Student: How does a nanobody grip a surface where long, charged side chains are interspersed with nonpolar patches? That is the problem at this site on a flavodoxin domain-containing protein from Eubacteriales.

The target: MNKIVVIYRSVYGYTKTYAEMIAEELSCDLREYSEISPDDLLLYDTIIYGGGLYAIGINGINLIKKNYDKLKDKHLFVWATGSNPGDPEDLEAVWSHNFTDEMRKNIPMFYLRGGFDYNKLNGKHKIMMSLLKMKLKSMKNRTKNEDDLLKAYDAAEYHCNKDNIRQLTDAVMGL

The starting nanobody: QVQLVESGGGLVQPGRSLRLSCAASGYDISLDYMAWYRQAPGKQRELVASITGSGRAFYADSVKGRFTISRDNGKNTVYLQMNSLKPEDTAVYYCNVASGGYWGQGTQVTVSS

Here is the predicted structure of the unmutated complex.
């Protein structure tokens, strides 16, 4: 039988929401990243890891990267949760930053759009985003994504949707 | 710009074969998980077959033993060999790069006597 775990690291809840949807769809174990050790991973045949994007870094991805030699013969899947629309160029930067070519060849990767709520940000993150807001307001010319980000400061965005997990859950079920 | 172009669809009799191609341009697919999906009228899009960058292939139960997915990284192309075709295989077939969220326009496969 295929023993499956969904593991997540979530700061603002969007990644947790997706992890819960995925684990429910697959009827499998669900663990927050601090609840599972590298040795615990060895008990599973399929490991699905999700982390929130911090700049282009996938939060907590070192659980997979540092243990890859022990995990490479298992079925590994990764998703990143971010606030932007997920344009292919932006996603290419994320994947290239977080994974070696060997890992990328062997791990299907998915982007799940989560959300953005400026008023929920913690102190340091809110200060950084406030400075970015001022920079964006001062710019002569902005891209569509930059304009959309500026609008998001005034109105929270929420994009978590069960339909977004379908490619990932299909890939796991096709094993 | 990234473009996925499917080809090889058509009208065939049950029991016959077709080979679909998905040629990518503007993007090197050699590292990426690639998939074939299909959508029949009035039905949800469903995964048919997928392949990792390293060549490990996966299949929906409905096509196991009949379909074979492969890749040619030198041609930046993914293939779907479809043998022993059934009327139930009638659908539009789409190529997908999961990591980039990119879809082709689709190619029609119709299996009818």
């Amino acid at each position: 039988m295929n023993k499956i775990v969904v593991i997540y690291r979530s700061v603002y809840g969007y990644t947790k929401t997706y992890a819960e949807m995925i684990a429910e769809e697959l009827s499998c174990d669900l663990r927050e990243y601090s609840e599972i050790s590298p040795d615990d991973l060895l008990l599973y045949d399929t490991i699905i890891y999700g982390g929130g994007l911090y700049a282009i870094g996938i939060n907590g991805i070192n659980l997979i990267k540092k243990n890859y030699d022990k995990l490479k013969d298992k079925h590994l899947f990764v998703w990143a949760t971010g606030s932007n629309p997920g344009d292919p160029e932006d996603l290419e930067a994320v994947w290239s930053h977080n994974f070696t070519d060997e890992m990328r060849k062997n791990i299907p990767m998915f982007y799940l759009r989560g959300g953005f709520d400026y008023n929920k940000l913690n102190g340091k993150h809110k200060i950084m985003m406030s400075l970015l807001k001022m920079k964006l307001k001062s710019m002569k010319n902005r891209t569509k994504n930059e304009d959309d980000l500026l609008k998001a400061y005034d109105a929270a965005e929420y994009h978590c949707n069960k339909d977004n997990i379908r490619q990932l859950t299909d890939a796991v079920m096709g094993l | 710009q990234v473009q996925l172009v499917e080809s090889g669809g058509g009208l065939v009799q049950p029991g016959r074969s077709l080979r679909l191609s998905c040629a990518a341009s503007g993007y090197d697919i050699s590292l990426d998980y690639m998939a074939w999906y299909r959508q029949a009228p009035g039905k949800q899009r469903e995964l048919v077959a997928s392949i990792t960058g390293s060549g490990r292939a996966f299949y929906a139960d409905s096509v196991k033993g009949r379909f074979t997915i492969s890749r040619d990284n030198g041609k930046n192309t993914v293939y779907l060999q479809m043998n022993s075709l059934k009327p139930e295989d009638t659908a539009v077939y789409y190529c997908n790069v999961a990591s980039g969220g990119y879809w082709g326009q689709g190619t029609q496969v119709t299996v009818s006597s």

Tutor: It has to cover those patches while satisfying the polar groups around them. All structures and outcomes here are computed rather than measured, with each effect judged by comparing predicted interfaces. Numbering runs sequentially along each chain and follows no antibody scheme.

Student: What does Y33R in the binder's CDR1 do?

Tutor: Predicted affinity decreases sharply. Tyr33 rests against the target's Pro108 and Ala171, whereas the mutant cannot be placed reliably on the target. A charged group probably suits this nonpolar patch poorly, so tyrosine stays.

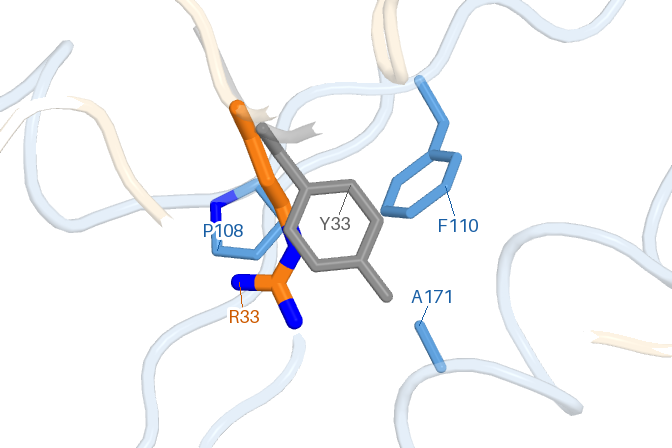
Y33R beside target Pro108, Phe110 and Ala171, with the old side chain gray, the new one orange and target residues blue. Throughout, dashed lines are the polar contacts of just the one model drawn; some don't hold up in repeat predictions, and the text doesn't count them.

Student: And G53A, in CDR2?

Tutor: The modelled interface deteriorates severely. Gly53 forms a backbone-to-backbone hydrogen bond with target Lys105, and with alanine no dependable complex emerges. There may be no room for a methyl group, or the loop may need a conformation that only glycine adopts easily.

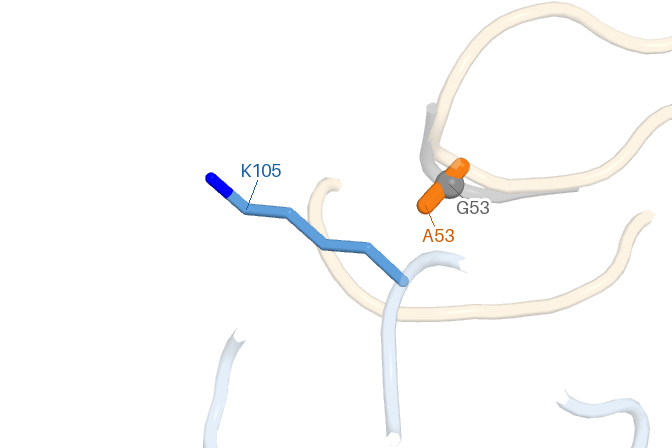
G53A beside target Lys105.

Student: How does S99M in CDR3 fare?

Tutor: It comes out behind in the prediction. Ser99 lies against target Trp95 and makes a backbone hydrogen bond with it; methionine keeps the contact but loses the bond. Elsewhere, binder Arg56 gains a hydrogen bond to the backbone of target Lys74, while binder Arg45 loses its backbone bond to target Arg166.

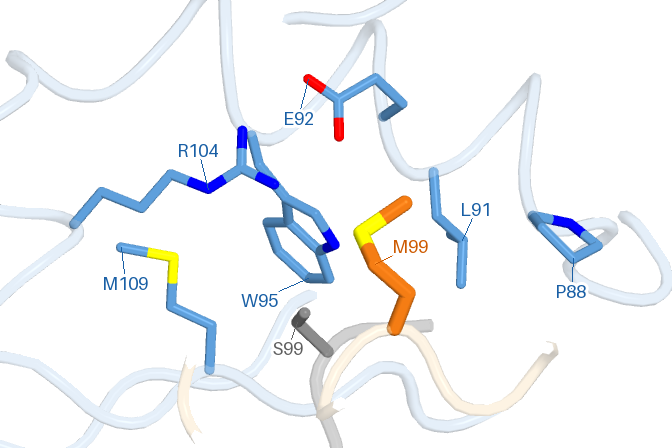
S99M among target Pro88, Leu91, Trp95 and Met109.

Student: What about Y27R, in CDR1?

Tutor: Predicted affinity increases, making this mutant the best design so far. Tyr27 hydrogen-bonds to target Arg104. Arginine instead forms a salt bridge with target Glu92, which plausibly outweighs having the positive Arg104 nearby.

Other contacts shift too, and may contribute. Binder Tyr37 and Tyr59 gain hydrogen bonds to target Gln167 and Gly174, respectively, and binder Arg56 meets target His75. Binder Asp32 loses its salt bridge to Arg104, while binder Ala98 and Trp103 part from target Phe110 and Gln167.

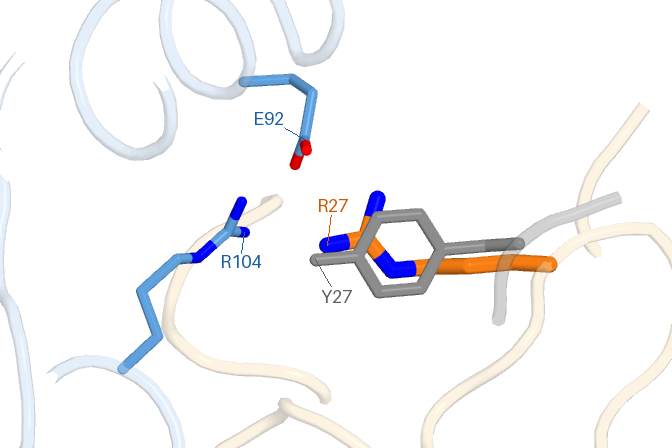
Y27R with target Glu92 and Arg104.

Student: With Arg27 carried forward, what does S54P in CDR2 do?

Tutor: It underperforms badly in silico. Ser54 hydrogen-bonds to target Asn106 and, backbone to backbone, to target Lys105. The mutant has no trustworthy placement. Proline lacks an amide hydrogen and restricts the backbone, either of which could disrupt this pairing.

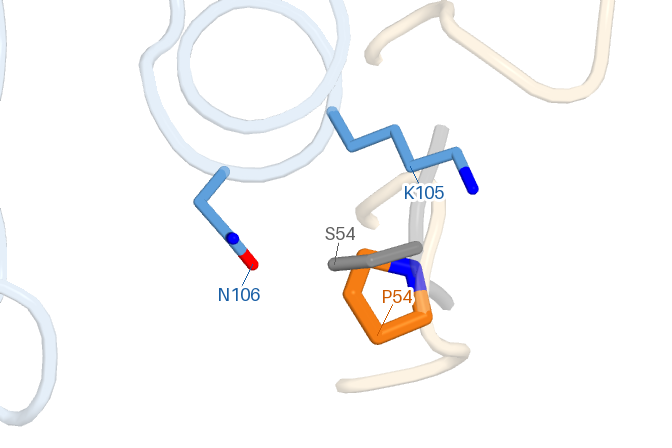
S54P with target Lys105 and Asn106.

Student: What happens with L31I in CDR1?

Tutor: Predicted affinity is lower. Leu31 lies across the target's Asp101, Arg104 and Lys105, but isoleucine no longer reaches Asp101. Since the two are isomers, shape is the likely cause: isoleucine branches closer to the backbone.

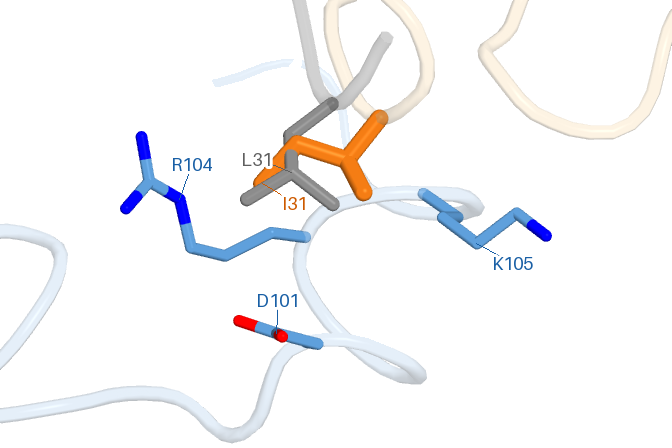
L31I against target Asp101, Arg104 and Lys105.

Student: And next door, S30F?

Tutor: Predicted affinity is essentially unchanged. Ser30 only grazes target Lys105, while phenylalanine settles against it, and binder Ala98 regains target Phe110. The added contact brings no clear benefit, so serine remains.

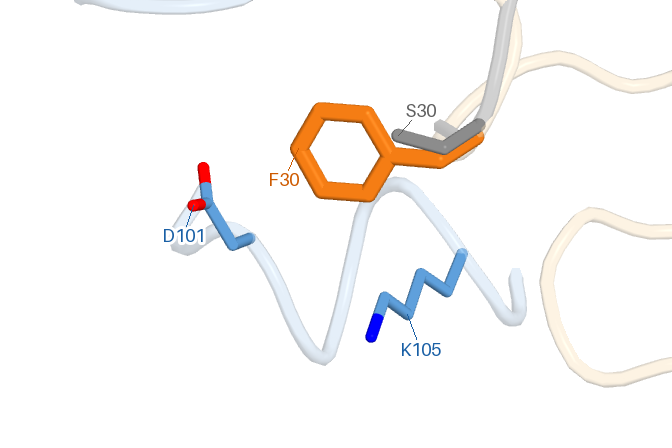
S30F near target Asp101 and Lys105.

Student: What does Y33M give?

Tutor: The modelled interface deteriorates. In the best design so far, Tyr33 contacts target Pro108, and methionine does too, so the contacts alone don't explain the loss. A flat aromatic ring may cover proline better than a flexible chain does.

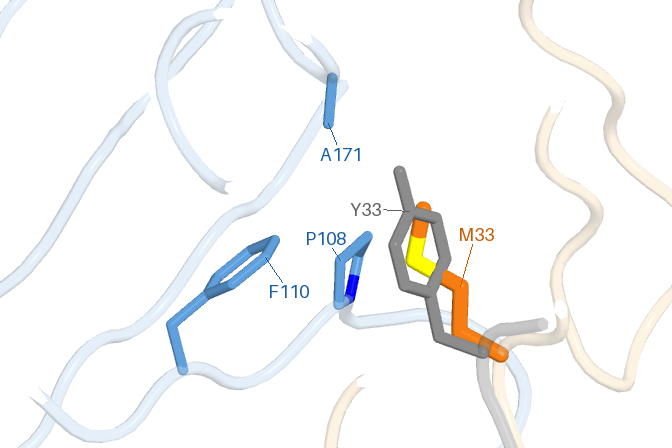
Y33M near target Pro108, Phe110 and Ala171.

Student: How about G53Y?

Tutor: It comes out far behind in the prediction. Where glycine bonds to the backbone of target Lys105, tyrosine leaves no credible docked arrangement. Alanine does the same, so the trouble probably goes beyond the ring's bulk.

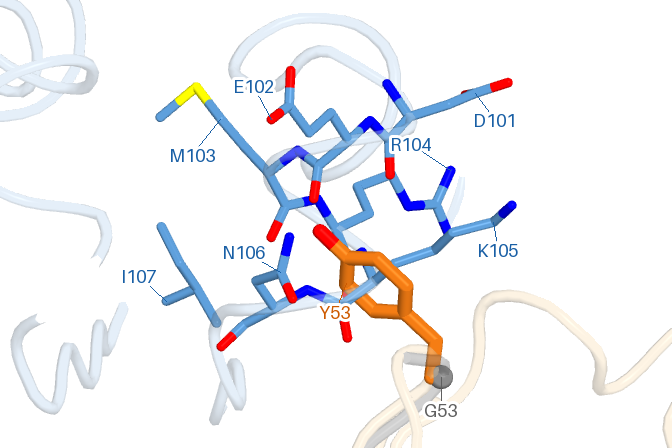
G53Y laid onto the earlier design's pose, with target residues Asp101 through Ile107.

Student: What is the effect of F58N in CDR2?

Tutor: The modelled interface improves, and the mutation is kept. Phe58 touches the target's Phe77, Gly174 and Leu175; asparagine retains only Leu175. Binder Arg56 also loses target His75, and binder Tyr59 its backbone bond with Gly174. These losses do not explain the gain.

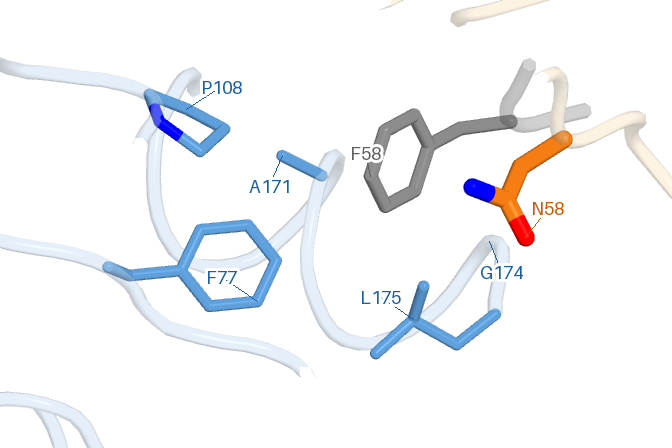
F58N near target Phe77, Gly174 and Leu175.

Student: On the Y27R/F58N design, what does S54A do?

Tutor: It comes out about level in the prediction. Alanine gives up the hydrogen bond to target Asn106, but keeps the backbone bond with target Lys105 and rests against that residue. Together with the proline result, this suggests that the backbone matters more here than the hydroxyl. Serine is retained.

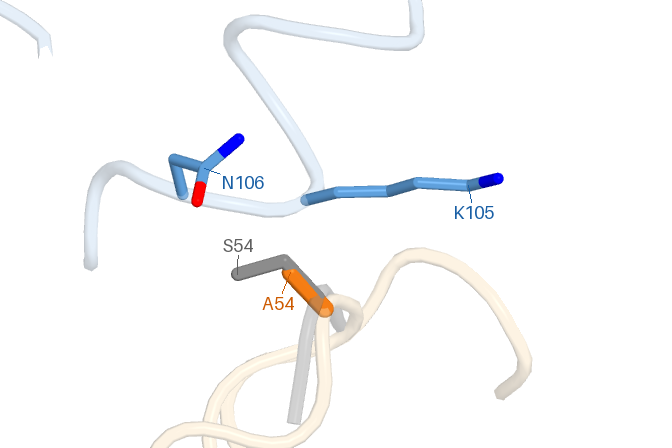
S54A beside target Lys105 and Asn106.

Student: And T52L, in the same loop?

Tutor: This mutant outperforms the best design so far in silico and replaces it. Thr52 scarcely reaches the target's Lys105 and Asn106, whereas leucine fits against Asn106 and target Pro108. The longer nonpolar side chain probably fills space at the edge of the proline patch. Binder Arg56 also gains a hydrogen bond to target His75.

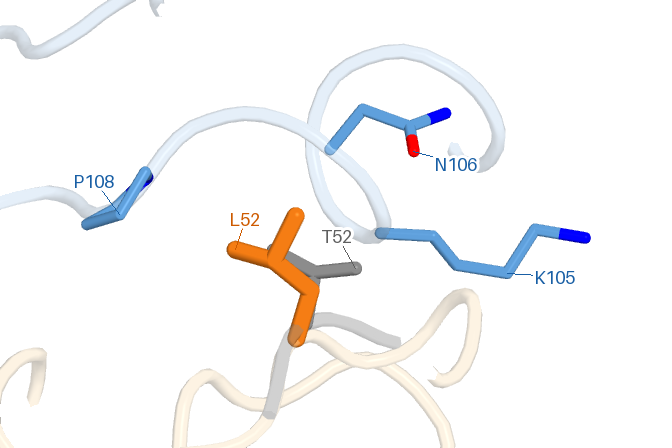
T52L with target Lys105, Asn106 and Pro108.

Student: With Leu52 in place, how does S99A compare?

Tutor: Predicted affinity holds about steady, and serine stays. Alanine preserves both the backbone bond and the packing with target Trp95, though it loses target Met109, and binder Gln44 loses a hydrogen bond to target Arg166. Given methionine's result, small size seems more important than the hydroxyl.

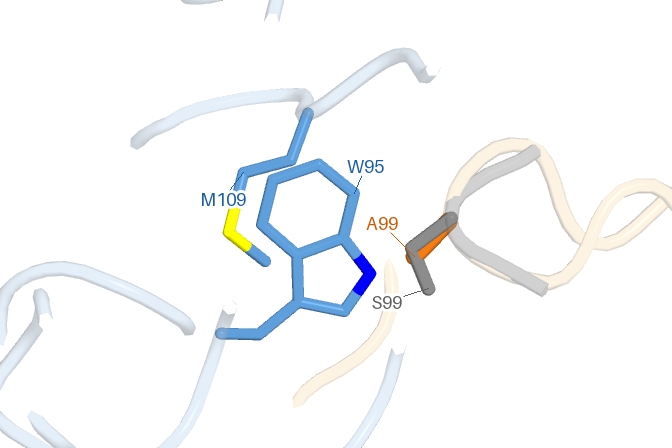
S99A beside target Trp95 and Met109.

Student: What about G53W?

Tutor: Predicted affinity is far lower. Glycine's backbone pairing with target Lys105 again gives way to a complex too uncertain to interpret. Small and large replacements alike point to a need for glycine's flexibility or its lack of a side chain.

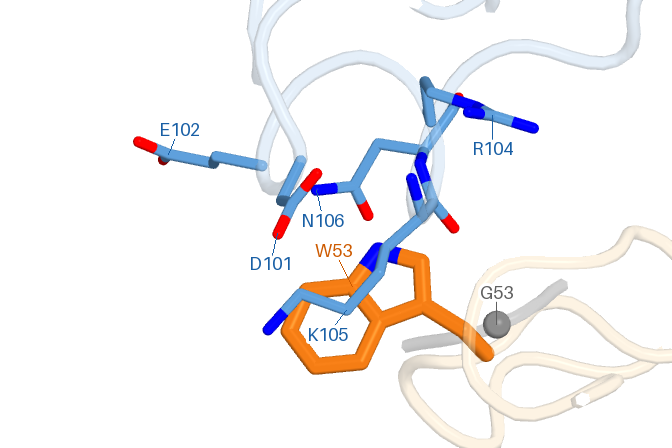
G53W laid onto the earlier design's pose, near target Asp101, Arg104, Lys105 and Asn106.

Student: And the reversal, N58F?

Tutor: The modelled interface is about as good as before, so Asn58 remains. Phenylalanine keeps target Leu175 and adds target His75, while binder Gln44 and Arg56 lose their hydrogen bonds to target Arg166 and His75. Asparagine's earlier advantage may depend on its surroundings, which now include binder Leu52.

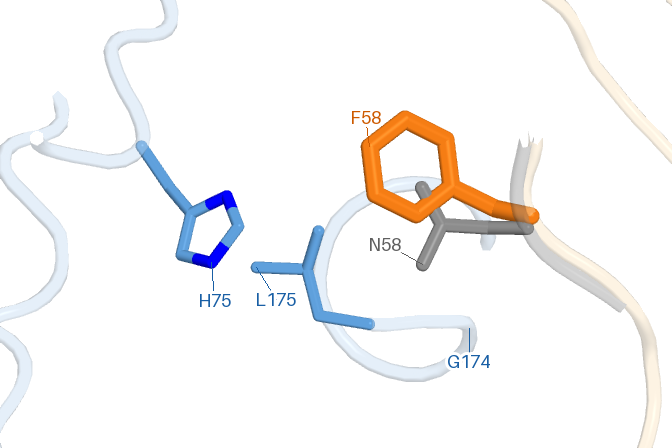
N58F with target His75, Gly174 and Leu175.

Student: Which design is best overall?

Tutor: Y27R/T52L/F58N. Its predicted affinity is much higher than that of the starting nanobody, and its interface is modelled with confidence.

Its sequence: QVQLVESGGGLVQPGRSLRLSCAASGRDISLDYMAWYRQAPGKQRELVASILGSGRANYADSVKGRFTISRDNGKNTVYLQMNSLKPEDTAVYYCNVASGGYWGQGTQVTVSS

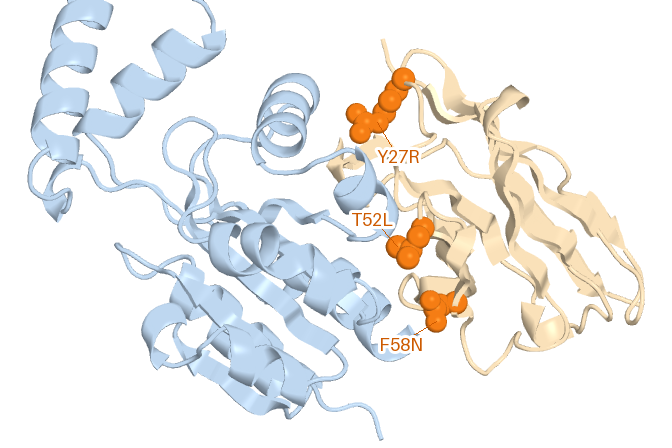
The whole final complex, with the target pale blue, the binder pale orange and the Y27R/T52L/F58N side chains as orange spheres.

Student: So what does this target want from a binder?

Tutor: The predictions favor a CDR2 whose backbone pairs with target Lys105, with glycine at binder position 53 and serine or alanine at 54. Around target Pro108 they favor nonpolar cover from the binder's aromatic Tyr33 and aliphatic Leu52. In CDR1, they prefer arginine at 27, within reach of target Glu92, and leucine at 31, across target Asp101, Arg104 and Lys105. In CDR3, a small residue at 99 preserves the backbone bond with target Trp95. The binder's framework also meets the target's Arg166, Gln167 and Asp170, although no framework mutation tests its importance.

Binder position 58 accepts asparagine or phenylalanine once Leu52 is present, and a ring at 30 adds no evident advantage. The predictions disfavor isoleucine at 31 and methionine at 33 or 99, and most strongly arginine at 33, proline at 54 and every tested replacement for Gly53.